Point mutations in a minibinder against a Flavobacteriaceae T9SS protein

The target is a T9SS C-terminal target domain-containing protein from Flavobacteriaceae.

Target sequence: MKNYYLALLVFAFLGINQIQAQFCPPNAFATETKLIVVYDPGTLPCSQRPPTVTVESIVFTLISCSDEITVYNITPGSTLADPNNITVDFGDIICDYTGGSLSAAEFEKMFRSMLKVYPNPVSKGNSLNVELGINTNVKVKIYSVTGKEMLSTKAADLSKVSVDVSNLANGIYIAQIITDFGTINRKVIISN

Starting binder sequence: NPKYVPPSILVNMYMEFIEEEMEELKEAIKKGDDEEIEEHIITIIELIIALIQAIIFMIEQQQ

The predicted pose of the binder on its target:
Amino acid sequence: MKNYYLALLVFAFLGINQIQAQFCPPNAFATETKLIVVYDPGTLPCSQRPPTVTVESIVFTLISCSDEITVYNITPGSTLADPNNITVDFGDIICDYTGGSLSAAEFEKMFRSMLKVYPNPVSKGNSLNVELGINTNVKVKIYSVTGKEMLSTKAADLSKVSVDVSNLANGIYIAQIITDFGTINRKVIISN
Amino acid sequence: NPKYVPPSILVNMYMEFIEEEMEELKEAIKKGDDEEIEEHIITIIELIIALIQAIIFMIEQQQ
């Protein structure tokens, strides 16, 4: 009988340490086609995040993940009735995200803040790096100042893309970064 | 399958780029970094020229 109490305490302790704490992620936002879930850094690794979640009985499937952000794609042909007031079923917990929904403009601002394009200026001997913060399908188009397309590079499911600008003359260019989360334009200077 | 950015979209892009460069210029002035100040001024002038060209092209297409 005495050893049962110790064994029960050890089993309970081991069980508690093996179960990840299940808290609602601090933020989640819907667009027409995506659900973005925001986590505090280091709180839940991507390998332990659900591969699918449900909003309004619609399945959303994980398409990318980083330490702070998980993106889910809506089941094709489905539409949320109330994308500004969502309740997300993560499987083991149901979380309510009403009254603080991210607008389309606020989503674009968040995505823009994650995007890094460097070096800028870039010399012809170097590549232009486009760092996205999370894995996505990406197309980078480089346009001249008159809007003529000079280069196009594609990558699938990558968080960083390098663009070879060695054949471009010195000057100002427009980098159009087209991703699963939206399109962002950046000024790029090629300087030797 | 357009190989060119429409002039109306270019105008919006250049306006945004000028705003961003103006903020960088303000920061360079606060630091007193004369080289950085000159670089930002040159870039703003080039962006304004590009903006003017895009506006002219946009107006010509509407006629």
């Amino acid at each position: 009988m005495k050893n049962y109490y110790l064994a029960l305490l050890v089993f309970a302790f081991l069980g508690i340490n093996q179960i990840q704490a299940q808290f609602c992620p601090p933020n989640a936002f819907a667009t027409e086609t995506k659900l973005i879930v925001v986590y505090d850094p280091g709180t839940l690794p991507c390998s332990q995040r659900p591969p699918t979640v449900t909003v309004e009985s619609i399945v959303f499937t994980l398409i990318s993940c980083s330490d702070e952000i998980t993106v889910y794609n809506i089941t094709p042909g489905s539409t949320l009735a109330d994308p500004n007031n969502i309740t997300v079923d993560f499987g083991d917990i149901i979380c309510d995200y009403t009254g603080g929904s991210l607008s389309a403009a606020e989503f674009e601002k968040m995505f823009r803040s994650m995007l890094k394009v460097y070096p800028n200026p870039v010399s012809k001997g170097n590549s232009l790096n486009v760092e996205l913060g999370i894995n996505t399908n990406v197309k980078v188009k480089i346009y001249s100042v008159t809007g003529k397309e000079m280069l196009s590079t594609k990558a699938a499911d990558l968080s960083k893309v390098s663009v070879d600008v060695s054949n471009l003359a010195n000057g100002i260019y427009i980098a159009q970064i087209i991703t699963d989360f939206g399109t962002i334009n950046r000024k790029v200077i090629i300087s030797n | 399958n357009p190989k060119y950015v429409p002039p109306s979209i270019l105008v919006n892009m250049y306006m945004e780029f000028i705003e961003e460069e103006m903020e960088e210029l303000k920061e360079a002035i606060k630091k007193g970094d004369d080289e950085e100040i000159e670089e930002h001024i040159i870039t703003i002038i080039e962006l304004i020229i590009a903006l003017i060209q895009a506006i002219i092209f946009m107006i010509e297409q509407q006629q």

All structures, and all judgements of whether a mutation strengthens, weakens or preserves binding, are computed rather than measured.

Step 1. E21Q removes the charge from a glutamate in the binder's first helix that forms a salt bridge with target K187. Compared with the incumbent (the best design so far, here the starting one), E21Q probably impairs binding, according to the prediction. The variant cannot be placed reliably on the target. Glutamine keeps the size of glutamate, so the missing negative charge is the likely cause.

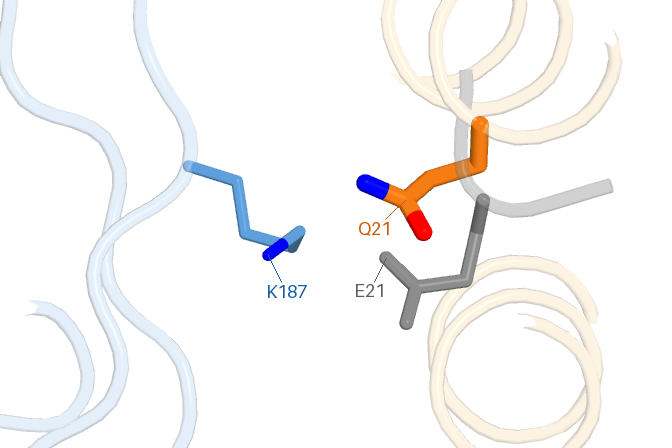
E21Q is shown beside target K187, with the old side chain gray, the new one orange and the target blue. Each close-up shows one of several predicted models, with close polar atoms joined by dashes; only those that persist from model to model count as bonds in the text.

Step 2. V5A/L10F alters two binder residues that touch target G147. V5, in the N-terminal loop, makes a backbone hydrogen bond to it and also contacts target Y143, while L10 lies in the first helix. The variant is expected to show much weaker binding than the incumbent. Its position on the target is uncertain. Alanine may cover too little of Y143, or phenylalanine may crowd G147, but the effects cannot be separated.

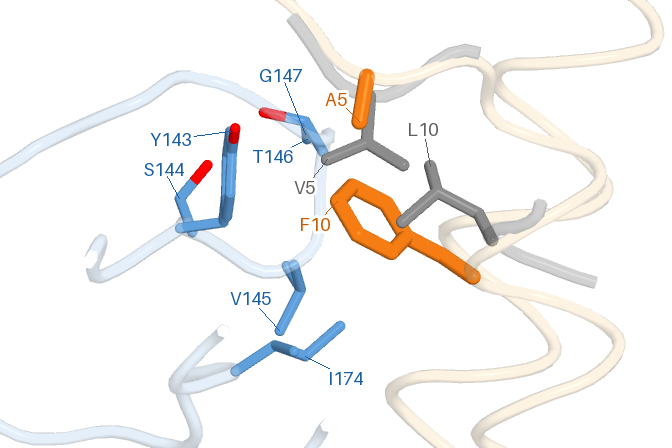
V5A and L10F are shown with target residues Y143 through G147 and I174.

Step 3. Y4K/E20M replaces the binder's loop tyrosine, which rests against target K148, and a first-helix glutamate with no persistent target contact. The double substitution is predicted to reduce affinity for the target. No dependable binding mode emerges. Setting one lysine beside another could be repulsive, although E20M may also contribute.

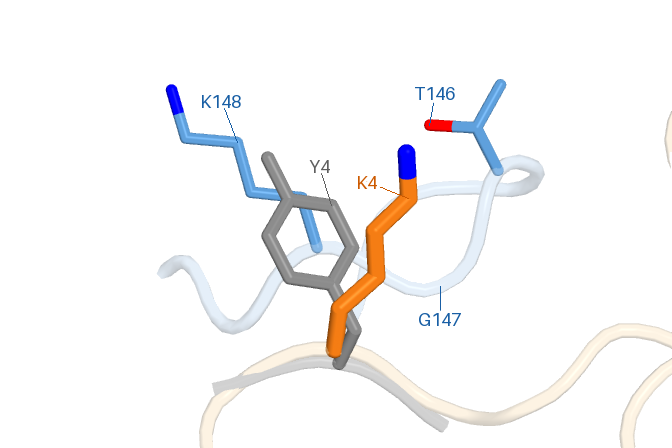
Y4K is shown with target T146, G147 and K148.

Step 4. Y4F/L47R removes the hydroxyl from that tyrosine and changes a leucine in the binder's second helix that lies against target I172 and K187. With Y4F/L47R, the computed affinity falls sharply. The model fails to settle on a bound arrangement. Arginine, which brings positive charge to a nonpolar contact beside a lysine, is the more plausible cause, though neither mutation is tested alone.

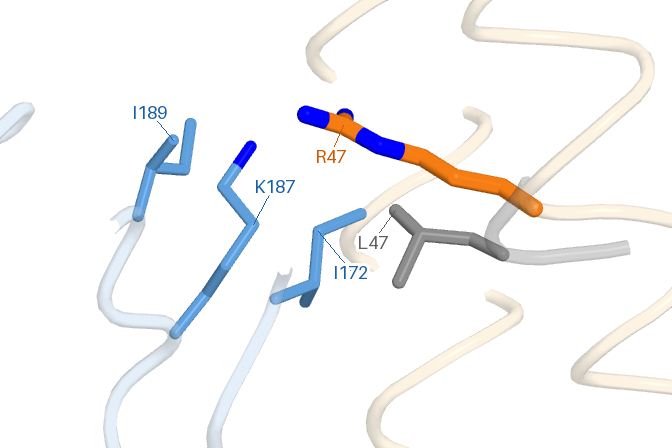
L47R is shown with target I172, K187 and I189.

Step 5. F17N replaces a first-helix ring that spans target strand residues I174, N185, R186 and K187. In the prediction, F17N seems to diminish affinity greatly. Where the variant would sit is unclear. A small polar amide presumably cannot cover the broad surface that the ring buries.

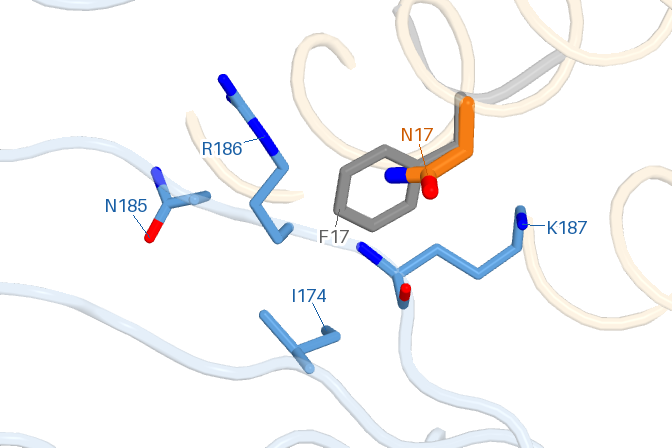
F17N, laid onto the earlier design's pose, is shown with target I174, N185, R186 and K187.

Step 6. L47I exchanges the leucine against target I172 and K187 for its isomer. Once L47I is introduced, the design is expected to become a weaker binder. It has no trustworthy modelled placement. Since size and hydrophobicity are preserved, shape probably matters: isoleucine branches closer to the backbone and suits a helix less well.

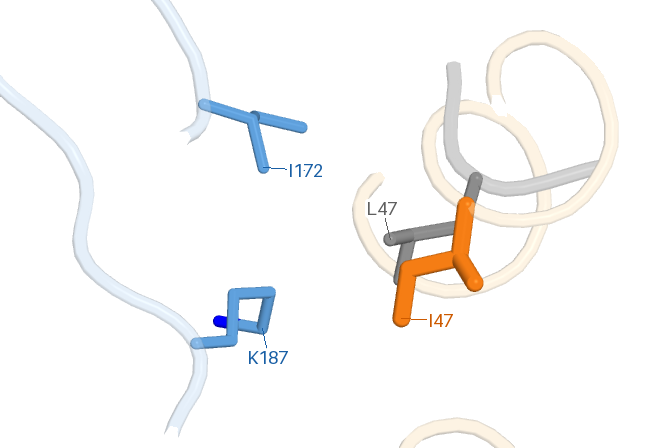
L47I is shown with target I172 and K187.

Step 7. L10F/F17H changes the leucine next to target G147 and the phenylalanine spanning the target strands. The pair is predicted to impair binding severely. The complex is again too uncertain for contacts to be read. Histidine retains a ring but is smaller and more polar, which could echo the loss with F17N, although L10F may share responsibility.

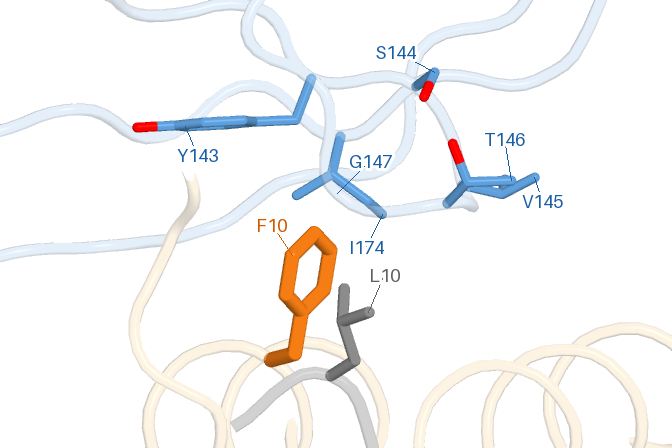
L10F is shown with target residues Y143 through G147 and I174.

Step 8. V5I enlarges the loop valine that touches target Y143 and G147. The V5I variant is predicted to show stronger binding than the incumbent, and it takes that role. I5 keeps the Y143 contact and the backbone hydrogen bond to G147, though it no longer otherwise leans on the glycine. Binder L10 and F57 now reach target T146, suggesting that the extra bulk seats the binder better around this target loop.

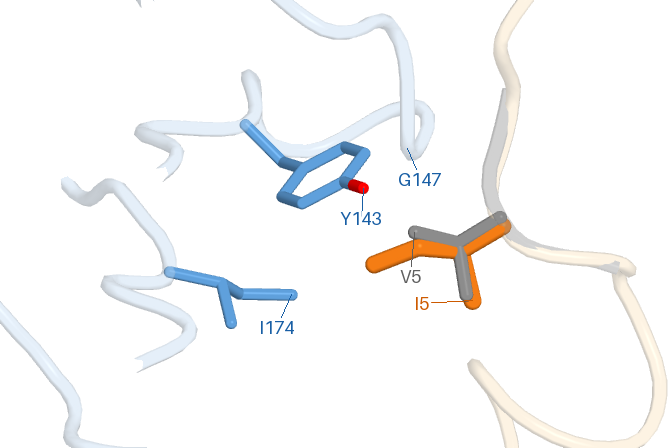
V5I is shown with target Y143, G147 and I174.

Step 9. M13I replaces a first-helix methionine lying against target I174 and N185. The substitution enhances predicted affinity and is carried forward with V5I. I13 touches the same residues, so the contacts alone do not explain the gain. A less flexible hydrophobic side chain may lose less freedom on binding.

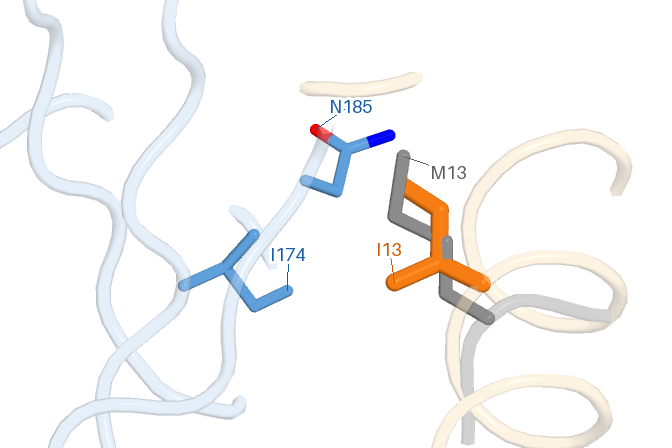
M13I is shown with target I174 and N185.

Step 10. A50D puts a charge on a second-helix position that only grazes target V145. With A50D, the modelled affinity falls steeply. D50 remains at the edge of V145, while binder E46 loses its contact with target I172. A carboxylate beside a nonpolar side chain is probably costly to shield from water, and it may also repel E46 one helical turn away.

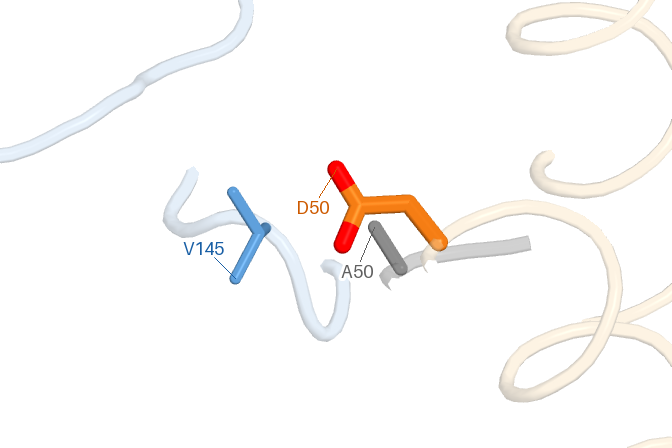
A50D is shown with target V145.

Step 11. L47V shortens the leucine that, in the current incumbent, rests against target K187. L47V seems to diminish affinity in the model. V47 still touches K187, so no lost partner accounts for the result. Valine shares the early branching of isoleucine, and both results suggest that leucine's shape fits this helical position better.

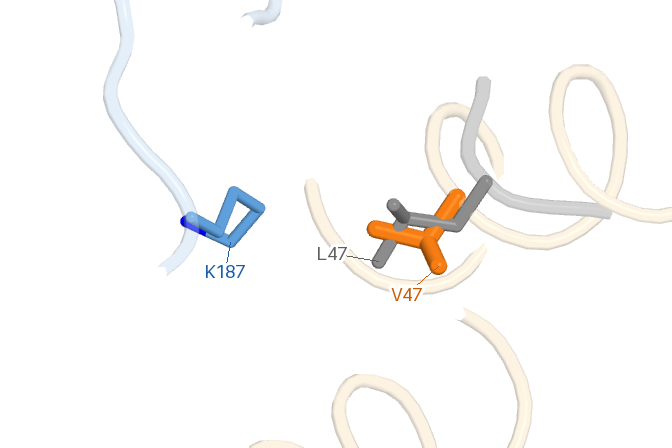
L47V is shown with target K187.

Step 12. E21D shortens the acidic side chain paired with target K187. Once E21D is introduced, the design is predicted to be neither a tighter nor a weaker binder, and the incumbent keeps E21. D21 preserves the salt bridge. Together with E21Q, this suggests that charge matters more than length, perhaps because the flexible lysine can reach either acid.

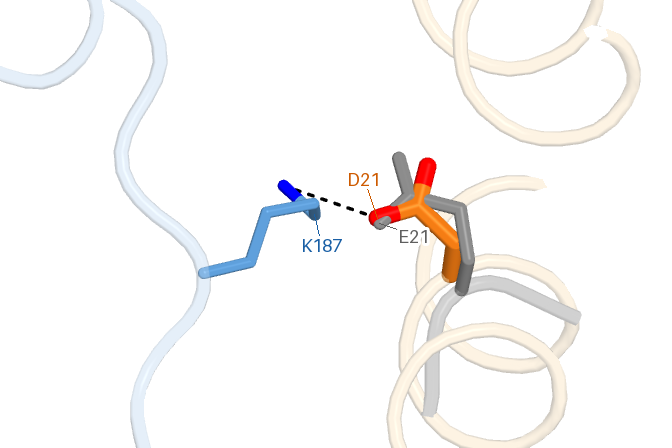
E21D is shown with target K187.

Step 13. Y4L replaces the aromatic loop residue beside target K148 with an aliphatic one. Judging by the prediction, Y4L probably impairs binding. L4 touches both K148 and G147, so the loss is not a matter of fewer partners. A flat ring may lie better along the lysine and interact favorably with its positive charge.

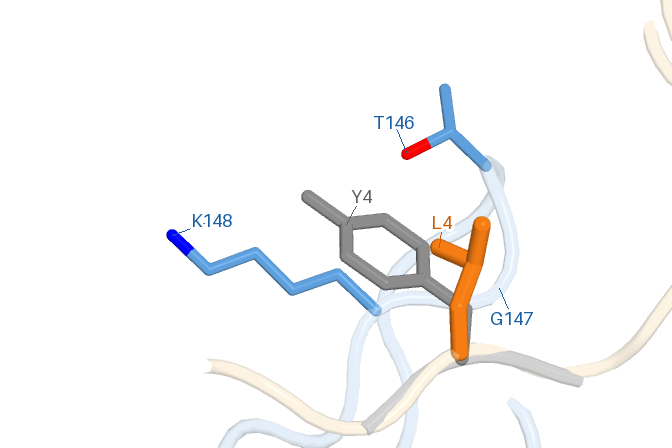
Y4L is shown with target T146, G147 and K148.

Step 14. F17L puts a smaller hydrophobic residue in place of the ring over target I174, N185, R186 and K187. The variant is expected to bind more weakly than the incumbent. L17 keeps N185 through K187 but misses I174, and binder L47 loses K187. A new hydrogen bond from binder E16 to target N185 apparently does not compensate. The penalty is milder than for asparagine, suggesting that both hydrophobicity and breadth count.

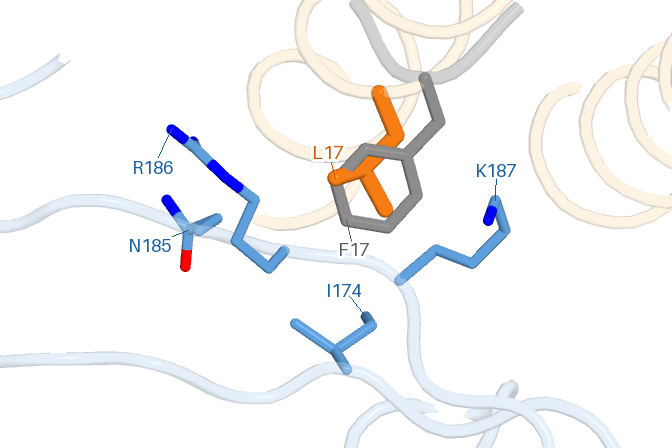
F17L is shown with target I174, N185, R186 and K187.

Step 15. E21D/A50D combines changes to the salt-bridge partner of target K187 and the alanine at the edge of target V145. The combination reduces predicted affinity. D21 keeps the bridge, D50 now presses against V145, and binder Y14 loses target I174. Because E21D alone is neutral, A50D is the likely cause, though the contacts do not explain why the loss is smaller than with A50D alone.

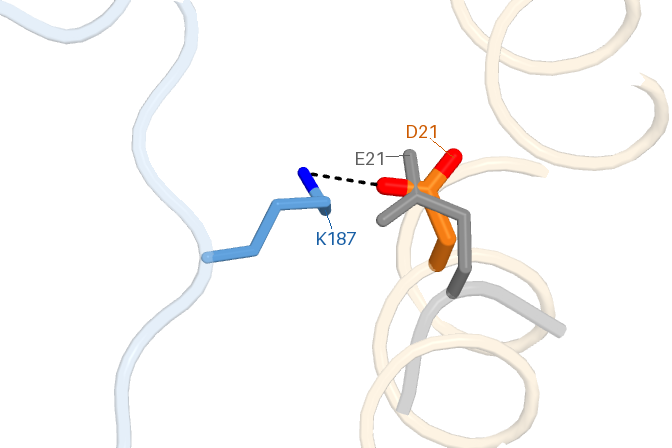
E21D is shown with target K187.

Step 16. I13R/Q53S changes the isoleucine against target I174 and N185, along with a second-helix glutamine that has no lasting target contact. With this pair, the computed affinity drops substantially. R13 retains N185 but loses I174, and S53 likewise makes no stable contact. Losing nonpolar cover over I174 is a plausible reason, although an effect of Q53S cannot be excluded.

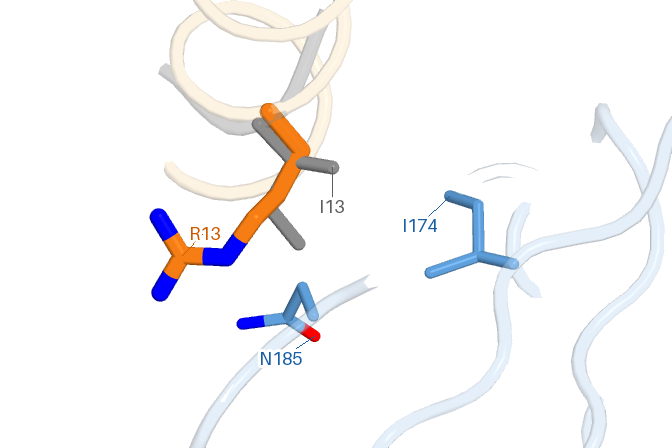
I13R is shown with target I174 and N185.

Step 17. L10F/E46S alters the leucine now touching target T146 and G147 and the second-helix glutamate lying against target I172. The pair seems to diminish predicted affinity markedly. F10 extends its contacts to target V145 and I174, but binder Y14 loses V145 and S46 no longer holds I172. The ring may displace its neighbor, and serine may be too short. Every variant containing L10F fares much worse, yet each carries a second mutation.

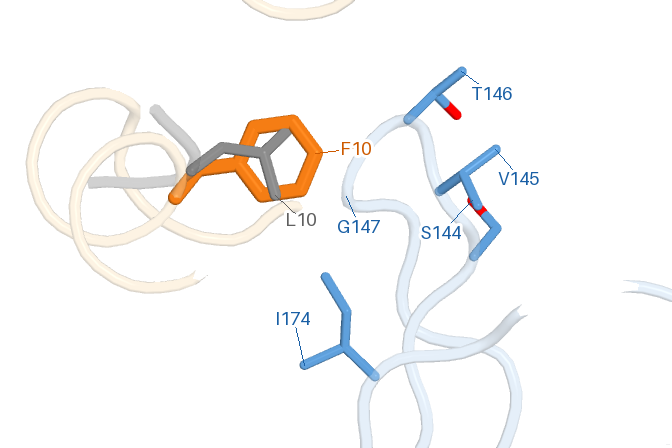
L10F is shown with target S144, V145, T146, G147 and I174.

Step 18. Y14F/E38K removes the hydroxyl from a first-helix tyrosine that touches target V145 and I174 and hydrogen-bonds to the V145 backbone. It also reverses a second-helix charge with no regular target contact. Once both are introduced, the design is expected to become a tighter binder, and it is the new incumbent. F14 keeps its nonpolar contacts without the hydrogen bond, K38 makes no sustained contact, and binder A50 now settles against V145. A less polar ring may permit a closer fit, but E38K could act through overall charge or helix stability, so neither earns the credit alone.

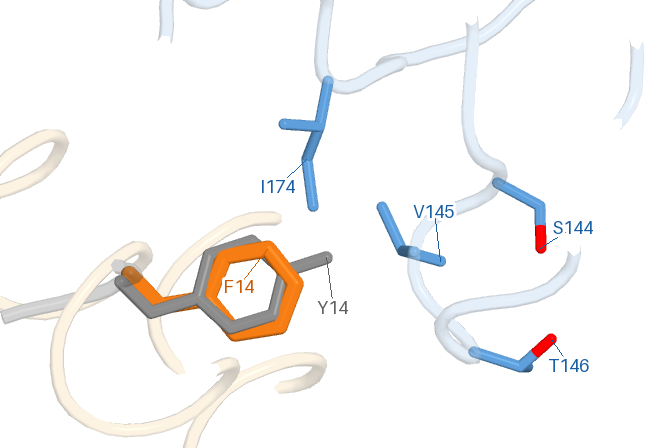
Y14F is shown with target S144, V145, T146 and I174.

The best design overall carries V5I/M13I/Y14F/E38K. It is predicted to bind far better than the starting design, and its interface is modelled with confidence.

Final binder sequence: NPKYIPPSILVNIFMEFIEEEMEELKEAIKKGDDEEIKEHIITIIELIIALIQAIIFMIEQQQ

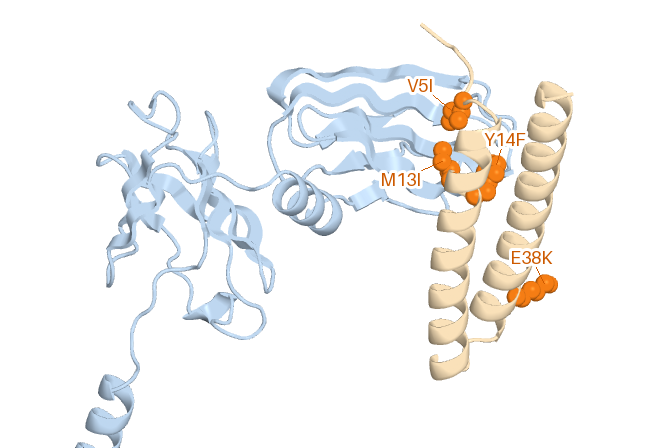
The final complex is shown with the target pale blue, the binder pale orange and the side chains that differ from the start as orange spheres.

The predictions favor a binder that covers the target's strands and the adjoining V145 to E149 loop with closely fitted, mostly nonpolar side chains. Over target I174 and N185 through K187, they favor phenylalanine at binder position 17, with isoleucine at 13 beside it. Position 14 accommodates an aromatic ring against target V145 and I174, and its hydrogen bond appears dispensable. Target K187 is best met by either acid at 21 and by leucine at 47, with binder T43 alongside, while L47 and E46 cover target I172.

Along the target loop, the favored arrangement has backbone hydrogen bonds from binder K3 to E149 and from I5 to G147, with I5 also against target Y143. Tyrosine at 4 lies along target K148, leucine at 10 meets T146 and G147, and a small, uncharged alanine at 50 sits beside V145.

The predictions disfavor neutralizing position 21, shrinking the ring at 17, leucine at 4, isoleucine or valine at 47, and aspartate at 50. Positive charge at 4, 13 or 47, alanine at 5, phenylalanine at 10 and serine at 46 also appear best avoided, although that evidence comes only from double mutants.